User: The target is an SH3b domain-containing protein from Paracoccaceae.

Target sequence: MRPHFAALLALMIATGCSAGSGAVVKGAGPDDLLKLREGPGLDRKIIIGLPDGTRLTRQNCVTTNGKVWCKVFLTDKPGVSGYVSADYLAHR

Starting nanobody, numbered sequentially: QVQLVESGGALVQPGGSLRLSCAASGFDIGRYYLRWYRQAPGKEREWVAGMLGLINKTSYEDSVKGRFTISRDDARNTVYLQMNSLKPEDTAVYYCNVFVGGIYWGQGTQVTVSS

Backbone model:
Amino acid sequence: MRPHFAALLALMIATGCSAGSGAVVKGAGPDDLLKLREGPGLDRKIIIGLPDGTRLTRQNCVTTNGKVWCKVFLTDKPGVSGYVSADYLAHR
Amino acid sequence: QVQLVESGGALVQPGGSLRLSCAASGFDIGRYYLRWYRQAPGKEREWVAGMLGLINKTSYEDSVKGRFTISRDDARNTVYLQMNSLKPEDTAVYYCNVFVGGIYWGQGTQVTVSS
Repeated sequence: MRPHFAALLALMIATGCSAGSGAVVKGAGPDDLLKLREGPGLDRKIIIGLPDGTRLTRQNCVTTNGKVWCKVFLTDKPGVSGYVSADYLAHR
Repeated sequence: QVQLVESGGALVQPGGSLRLSCAASGFDIGRYYLRWYRQAPGKEREWVAGMLGLINKTSYEDSVKGRFTISRDDARNTVYLQMNSLKPEDTAVYYCNVFVGGIYWGQGTQVTVSS
């Protein structure tokens, strides 16, 4: 395993003490939605589409087929969770 | 089968009010993001308002904030756009749309604001 993967995992563990997990959907635009999926990947089933400004709590992220996917839940409805492309997440 | 049917468009005087309806079938409006768009003659279709029913999140385009209100009736599976203080600039065909595995549009309803 390369040191950068271990450093990334260790960094996430180290920064987990601050619990900085707040995120918001950004960059989808008014005509598009960030897809919340059952797993990481464009081939995974879409649960729901989320508009810009939706508040999410971000958990761990993984890389699948060259894209970063983060597990999230809706901050205002935590029972709704899934994976989203990290490209459309901003810090809150 | 997902379907959206807009209604309630009419000719109204400036300063007047109008309520549009978007009757939905084939999905629960309480779970999905539904949007209102409008298209004036010779212009591009533009987003007006949206509601993510799952968390009751509403959003409005700046020019309609404070004048337009999106709401819903879950029992009738219908979303409304209450339009107050109407201006000639609000003249357009109004459409609703939803994402449920794909994007679906209604047929539109004409709103005309004229003296």

Reply: All structures and outcomes here come from computational predictions of the interface, not from measurements.

User: With the starting nanobody as the reference, rate G30S+K57L as positive, negative or null for predicted affinity.

Reply: Negative, most likely. Binder G30 in CDR1 has no steady contact, while K57 in CDR2 rests against target G53 and T54. The variant cannot be placed reliably, and neither swap can be singled out.

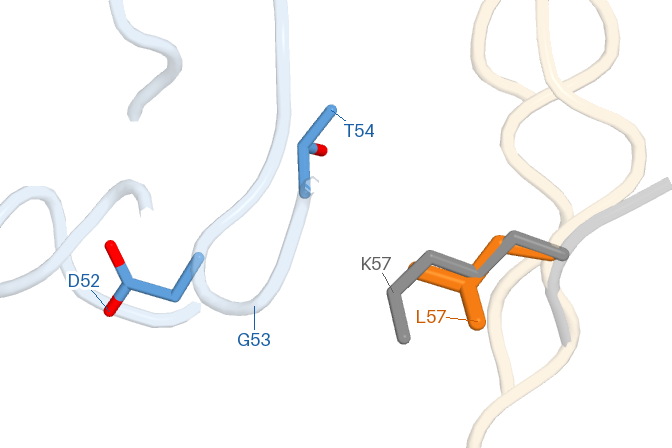
K57L near target D52, G53 and T54, overlaid on the reference pose, with the old side chain gray, the new orange and the target blue. Dashes in these pictures mark polar contacts in a single prediction; the text counts only contacts that most of the models share.

User: How should L54V+I55K rank against the reference?

Reply: Below it, by prediction. In CDR2, L54 meets target K77 and V80, and I55 meets target D76. Lysine could in principle pair with that aspartate, but no dependable pose emerges.

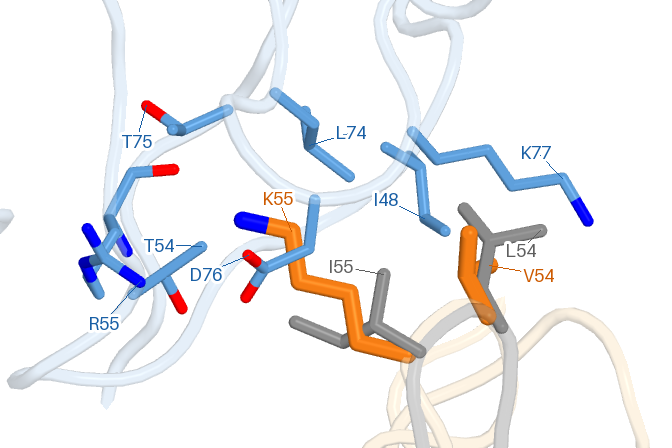
L54V+I55K overlaid on the reference pose near target L74, D76 and K77.

User: Is the target predicted to be bound less tightly after Y33R+I55T?

Reply: Yes, less tightly, as modelled. The pair removes CDR1's aromatic ring from target L33 and P51 and puts a smaller, polar residue by target D76. The pose becomes uncertain.

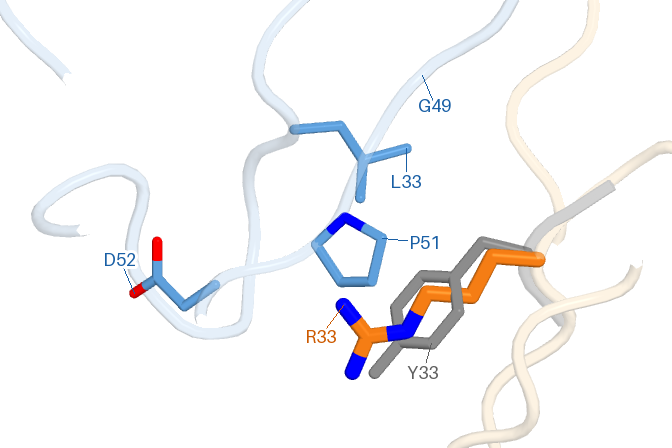
Y33R overlaid on the reference pose near target L33 and P51.

User: What's the binding verdict on Y33R alone?

Reply: Unfavorable: weaker predicted binding. This swap suffices to unsettle the pose. A flexible, charged arginine probably suits the nonpolar target L33 and P51 poorly.

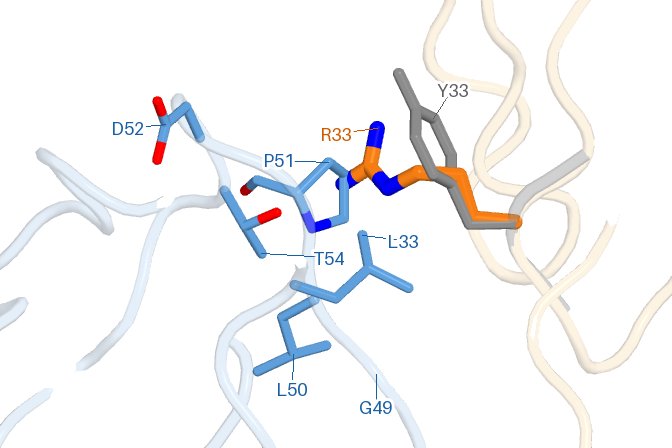
Y33R overlaid on the reference pose near target L33, L50 and P51.

User: Would I55F+F99M be expected to bind weaker than the reference, or stronger?

Reply: Weaker, the predictions suggest. F99 in CDR3 lies against target L33, K35 and I46. The variant loses that ring and adds one by target D76; with no trustworthy pose, either change could be responsible.

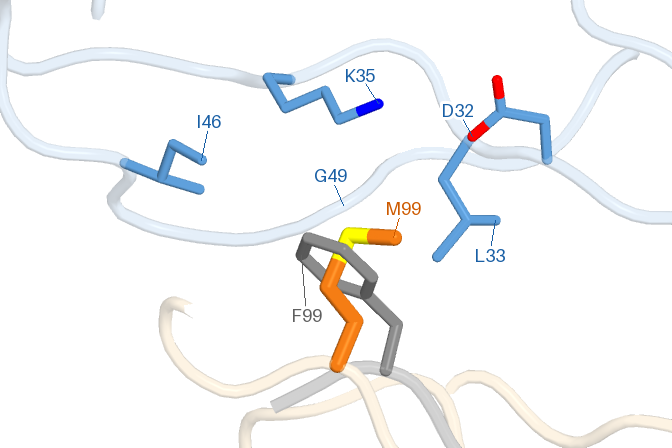
F99M near target L33, K35 and I46.

User: Is L52D predicted to bind less well?

Reply: Yes, weaker binding is predicted. L52 in CDR2 covers target P51, and aspartate leaves the placement unresolved. Burying a charge against a proline ring is probably costly.

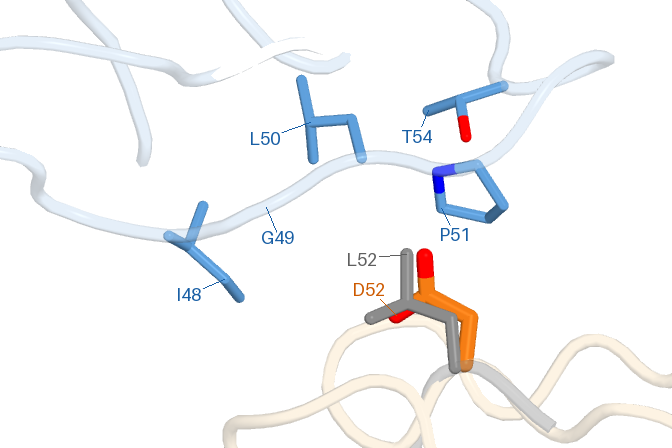
L52D overlaid on the reference pose near target L50 and P51.

User: How would you rate Y33F+K57Y for predicted affinity?

Reply: Negative, most likely. Phenylalanine keeps the ring that meets target L33 and P51 but drops its hydroxyl, while tyrosine adds bulk by target G53 and T54. Without a reliable pose, the hydroxyl's importance stays open.

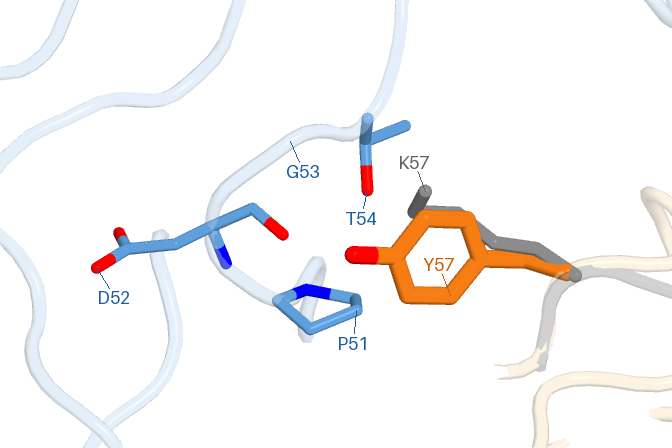
K57Y overlaid on the reference pose near target G53 and T54.

User: Where should K57I rank?

Reply: Below the reference in predicted binding, with no settled pose. Isoleucine branches close to the backbone, which may fit less well than lysine's slender stem against target G53 and T54.

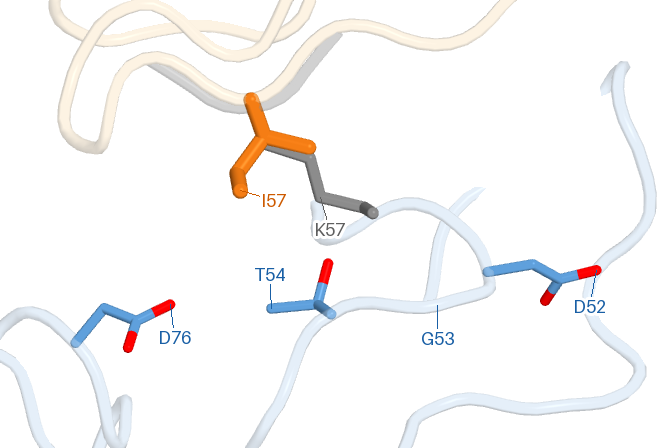
K57I overlaid on the reference pose near target G53 and T54.

User: Does L52E+L54W loosen the modelled binding?

Reply: Yes, looser binding is expected. It brings a charge toward target P51 and a large ring toward target K77 and V80. Either might disturb CDR2, whose contacts can no longer be assigned.

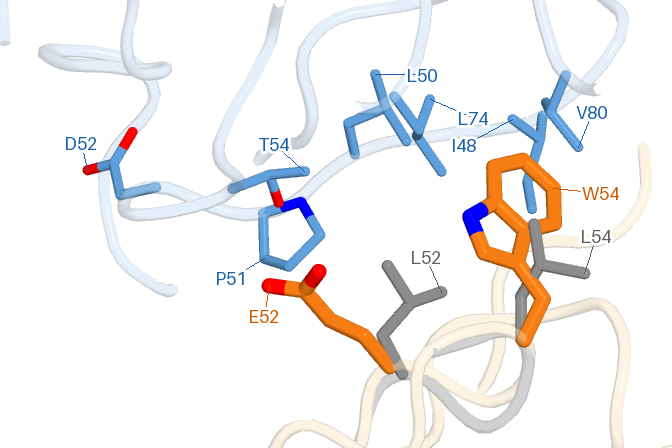
L52E+L54W overlaid on the reference pose near target P51, L74 and V80.

User: What's the verdict on Y33I?

Reply: Unfavorable: weaker computed binding and an uncertain pose. Isoleucine is nonpolar, so hydrophobicity alone seems insufficient against target L33 and P51.

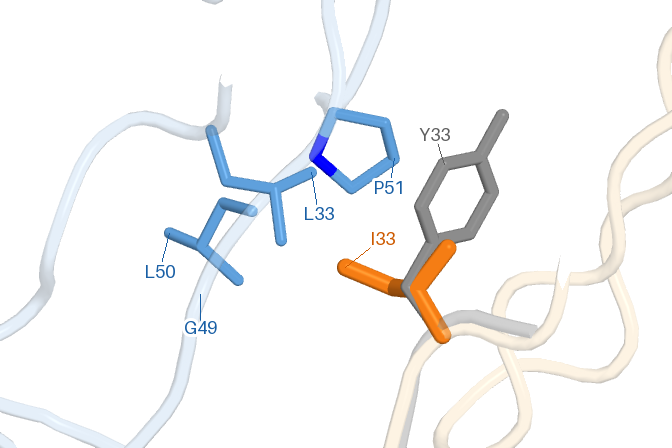
Y33I overlaid on the reference pose near target L33 and P51.

User: Would Y33M be predicted to bind weaker or stronger?

Reply: Weaker, as modelled, again without a clear placement. Methionine is longer and more adaptable than isoleucine, but may lack the flat face tyrosine offers target L33 and P51.

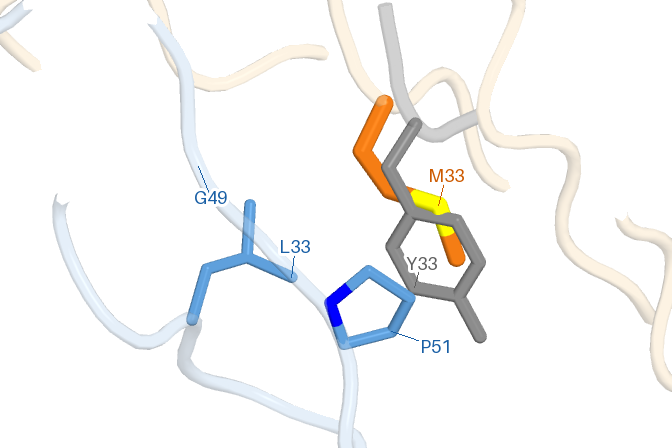
Y33M near target L33, G49 and P51.

User: Is R31I expected to bind less well?

Reply: No; better binding is predicted. CDR1 position 31 only grazes target I48, before and after. A nonpolar neighbor may suit that isoleucine, though the contacts do not explain the gain. This variant becomes the reference.

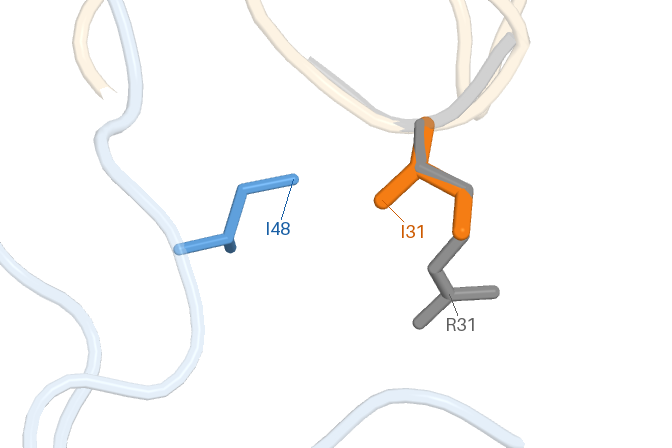
R31I near target I48.

User: Rate K57L+V100I for predicted affinity.

Reply: Positive, by prediction, and both swaps carry forward. L57 keeps the contacts with target G53 and T54. CDR3 position 100 has no steady contact either way, but neighboring F99 now also reaches target G49. K57L fared worse alongside G30S, so its partner swap or the R31I background may matter; neither swap here earns sole credit.

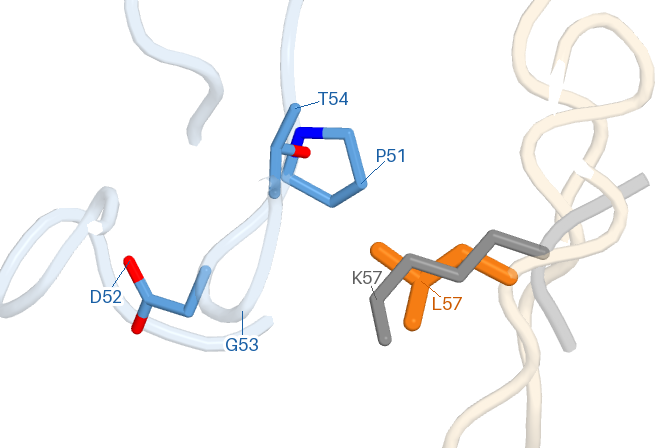
K57L near target P51, G53 and T54.

User: How should G101D rank against this reference?

Reply: Above it in predicted binding, so the swap stays. Glycine makes no steady contact, and aspartate only brushes target I46. Replacing a flexible glycine might steady CDR3, but the contacts offer little explanation.

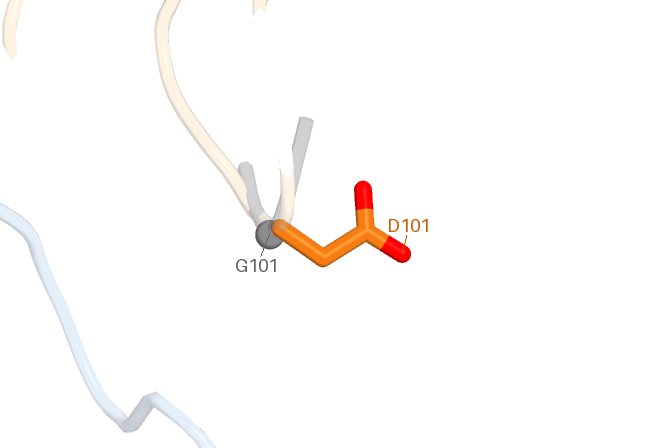
G101D, with no target residue close enough to be drawn.

User: Is the target expected to be held less tightly after Y33W?

Reply: Yes, far less tightly, as computed. Tryptophan still meets target L33 and P51, but binder L54 loses target V80. The larger ring may shift the neighboring CDR2, suggesting that size matters as well as aromaticity.

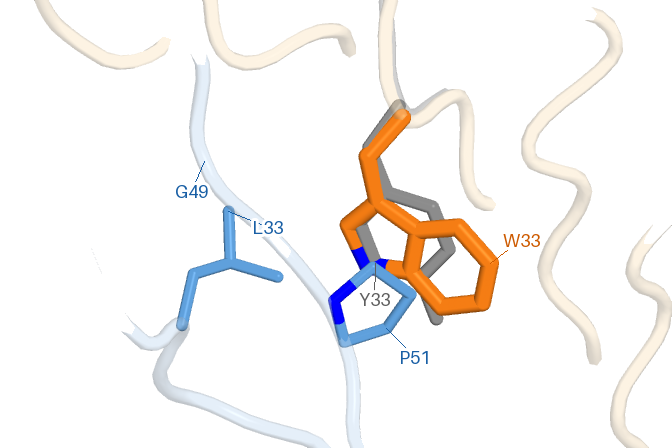
Y33W near target L33, G49 and P51.

User: What's the binding verdict on Y32M?

Reply: Unfavorable: much weaker predicted binding. In the reference, CDR1's Y32 sits against target I48, whereas methionine hardly reaches it. The ring's broad surface probably supplies packing that a thin chain cannot.

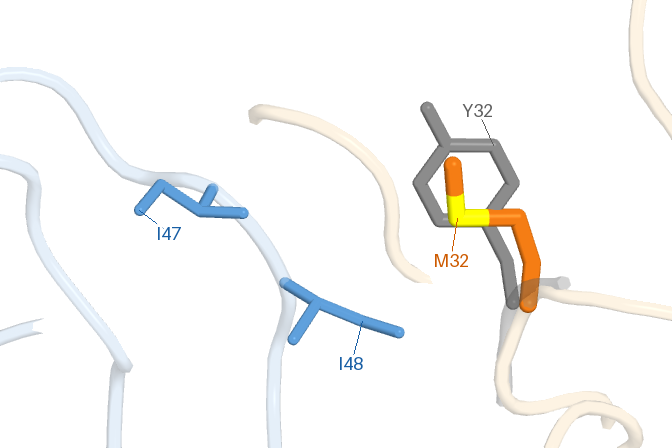
Y32M near target I47 and I48.

User: Is predicted binding weaker or stronger with L52G+L54E?

Reply: Much weaker, most likely, with no credible pose. Glycine removes the side chain covering target P51, and glutamate replaces the leucine against target K77 and V80. Any attraction to that lysine apparently fails to compensate, though the two effects cannot be separated.

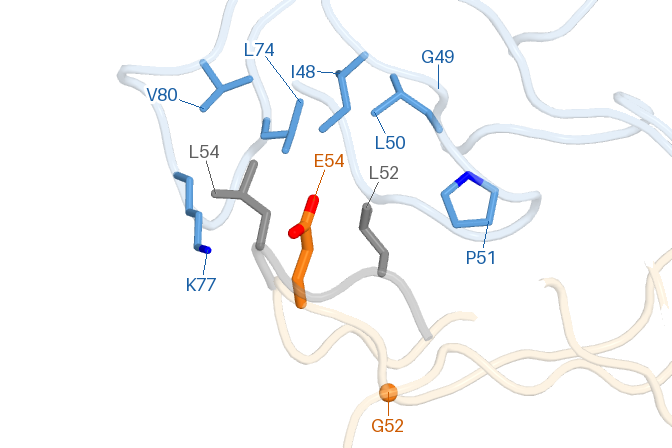
L52G+L54E near target P51, K77 and V80.

User: Would I29V+I55V be expected to bind less well?

Reply: No, better binding is predicted, and both swaps are kept. CDR1 position 29 makes no steady contact before or after. I55 touches target D76 and K77 in the reference; V55 keeps only D76, while binder L54 gains target L74. The trimming may let CDR2 settle differently, but neither swap is tested alone.

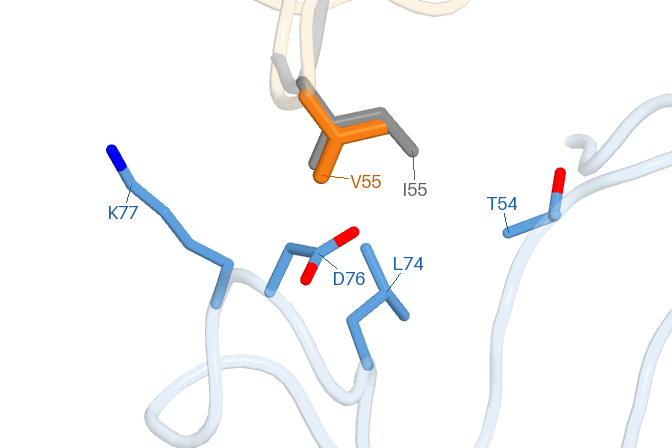
I55V near target L74, D76 and K77.

User: Which design is best overall?

Reply: The one carrying I29V+R31I+I55V+K57L+V100I+G101D. It has a confidently modelled interface and is predicted to bind far better than the start.

Final sequence: QVQLVESGGALVQPGGSLRLSCAASGFDVGIYYLRWYRQAPGKEREWVAGMLGLVNLTSYEDSVKGRFTISRDDARNTVYLQMNSLKPEDTAVYYCNVFIDGIYWGQGTQVTVSS

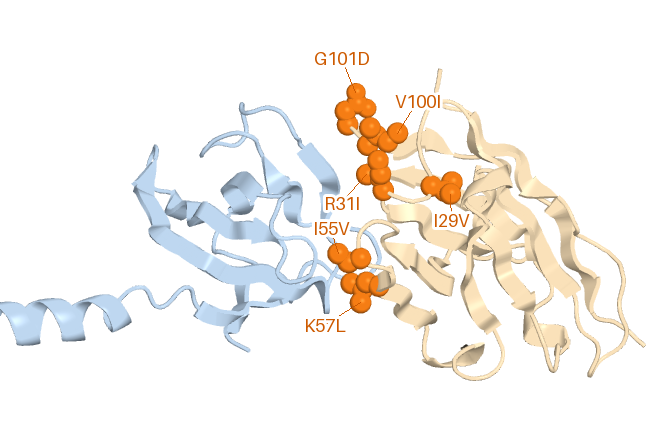
The final complex, with the target pale blue, the binder pale orange and side chains that differ from the start as orange spheres.

User: What does this target want from a binder?

Reply: The predictions favor largely nonpolar packing beside a polar anchor. Binder Y32 covers target I48, Y33 covers target L33 and P51, and F99 spans target L33, K35, I46 and G49. In CDR2, leucines at 52, 54 and 57 meet target P51, the L74/K77/V80 patch and G53/T54 respectively, with a small V55 against target D76.

The anchor is never varied. Binder R35 and Y37 hydrogen-bond to the backbone of target P30, Y37 also bonds to target D31, and W47 rests on target P30.

At the binder's edge, the predictions favor isoleucine at 31 and aspartate at 101. They disfavor replacing either CDR1 tyrosine, even with tryptophan at 33, and putting aspartate at 52 or isoleucine at 57. Keeping L54 and F99 also looks prudent, although that evidence comes only from paired swaps.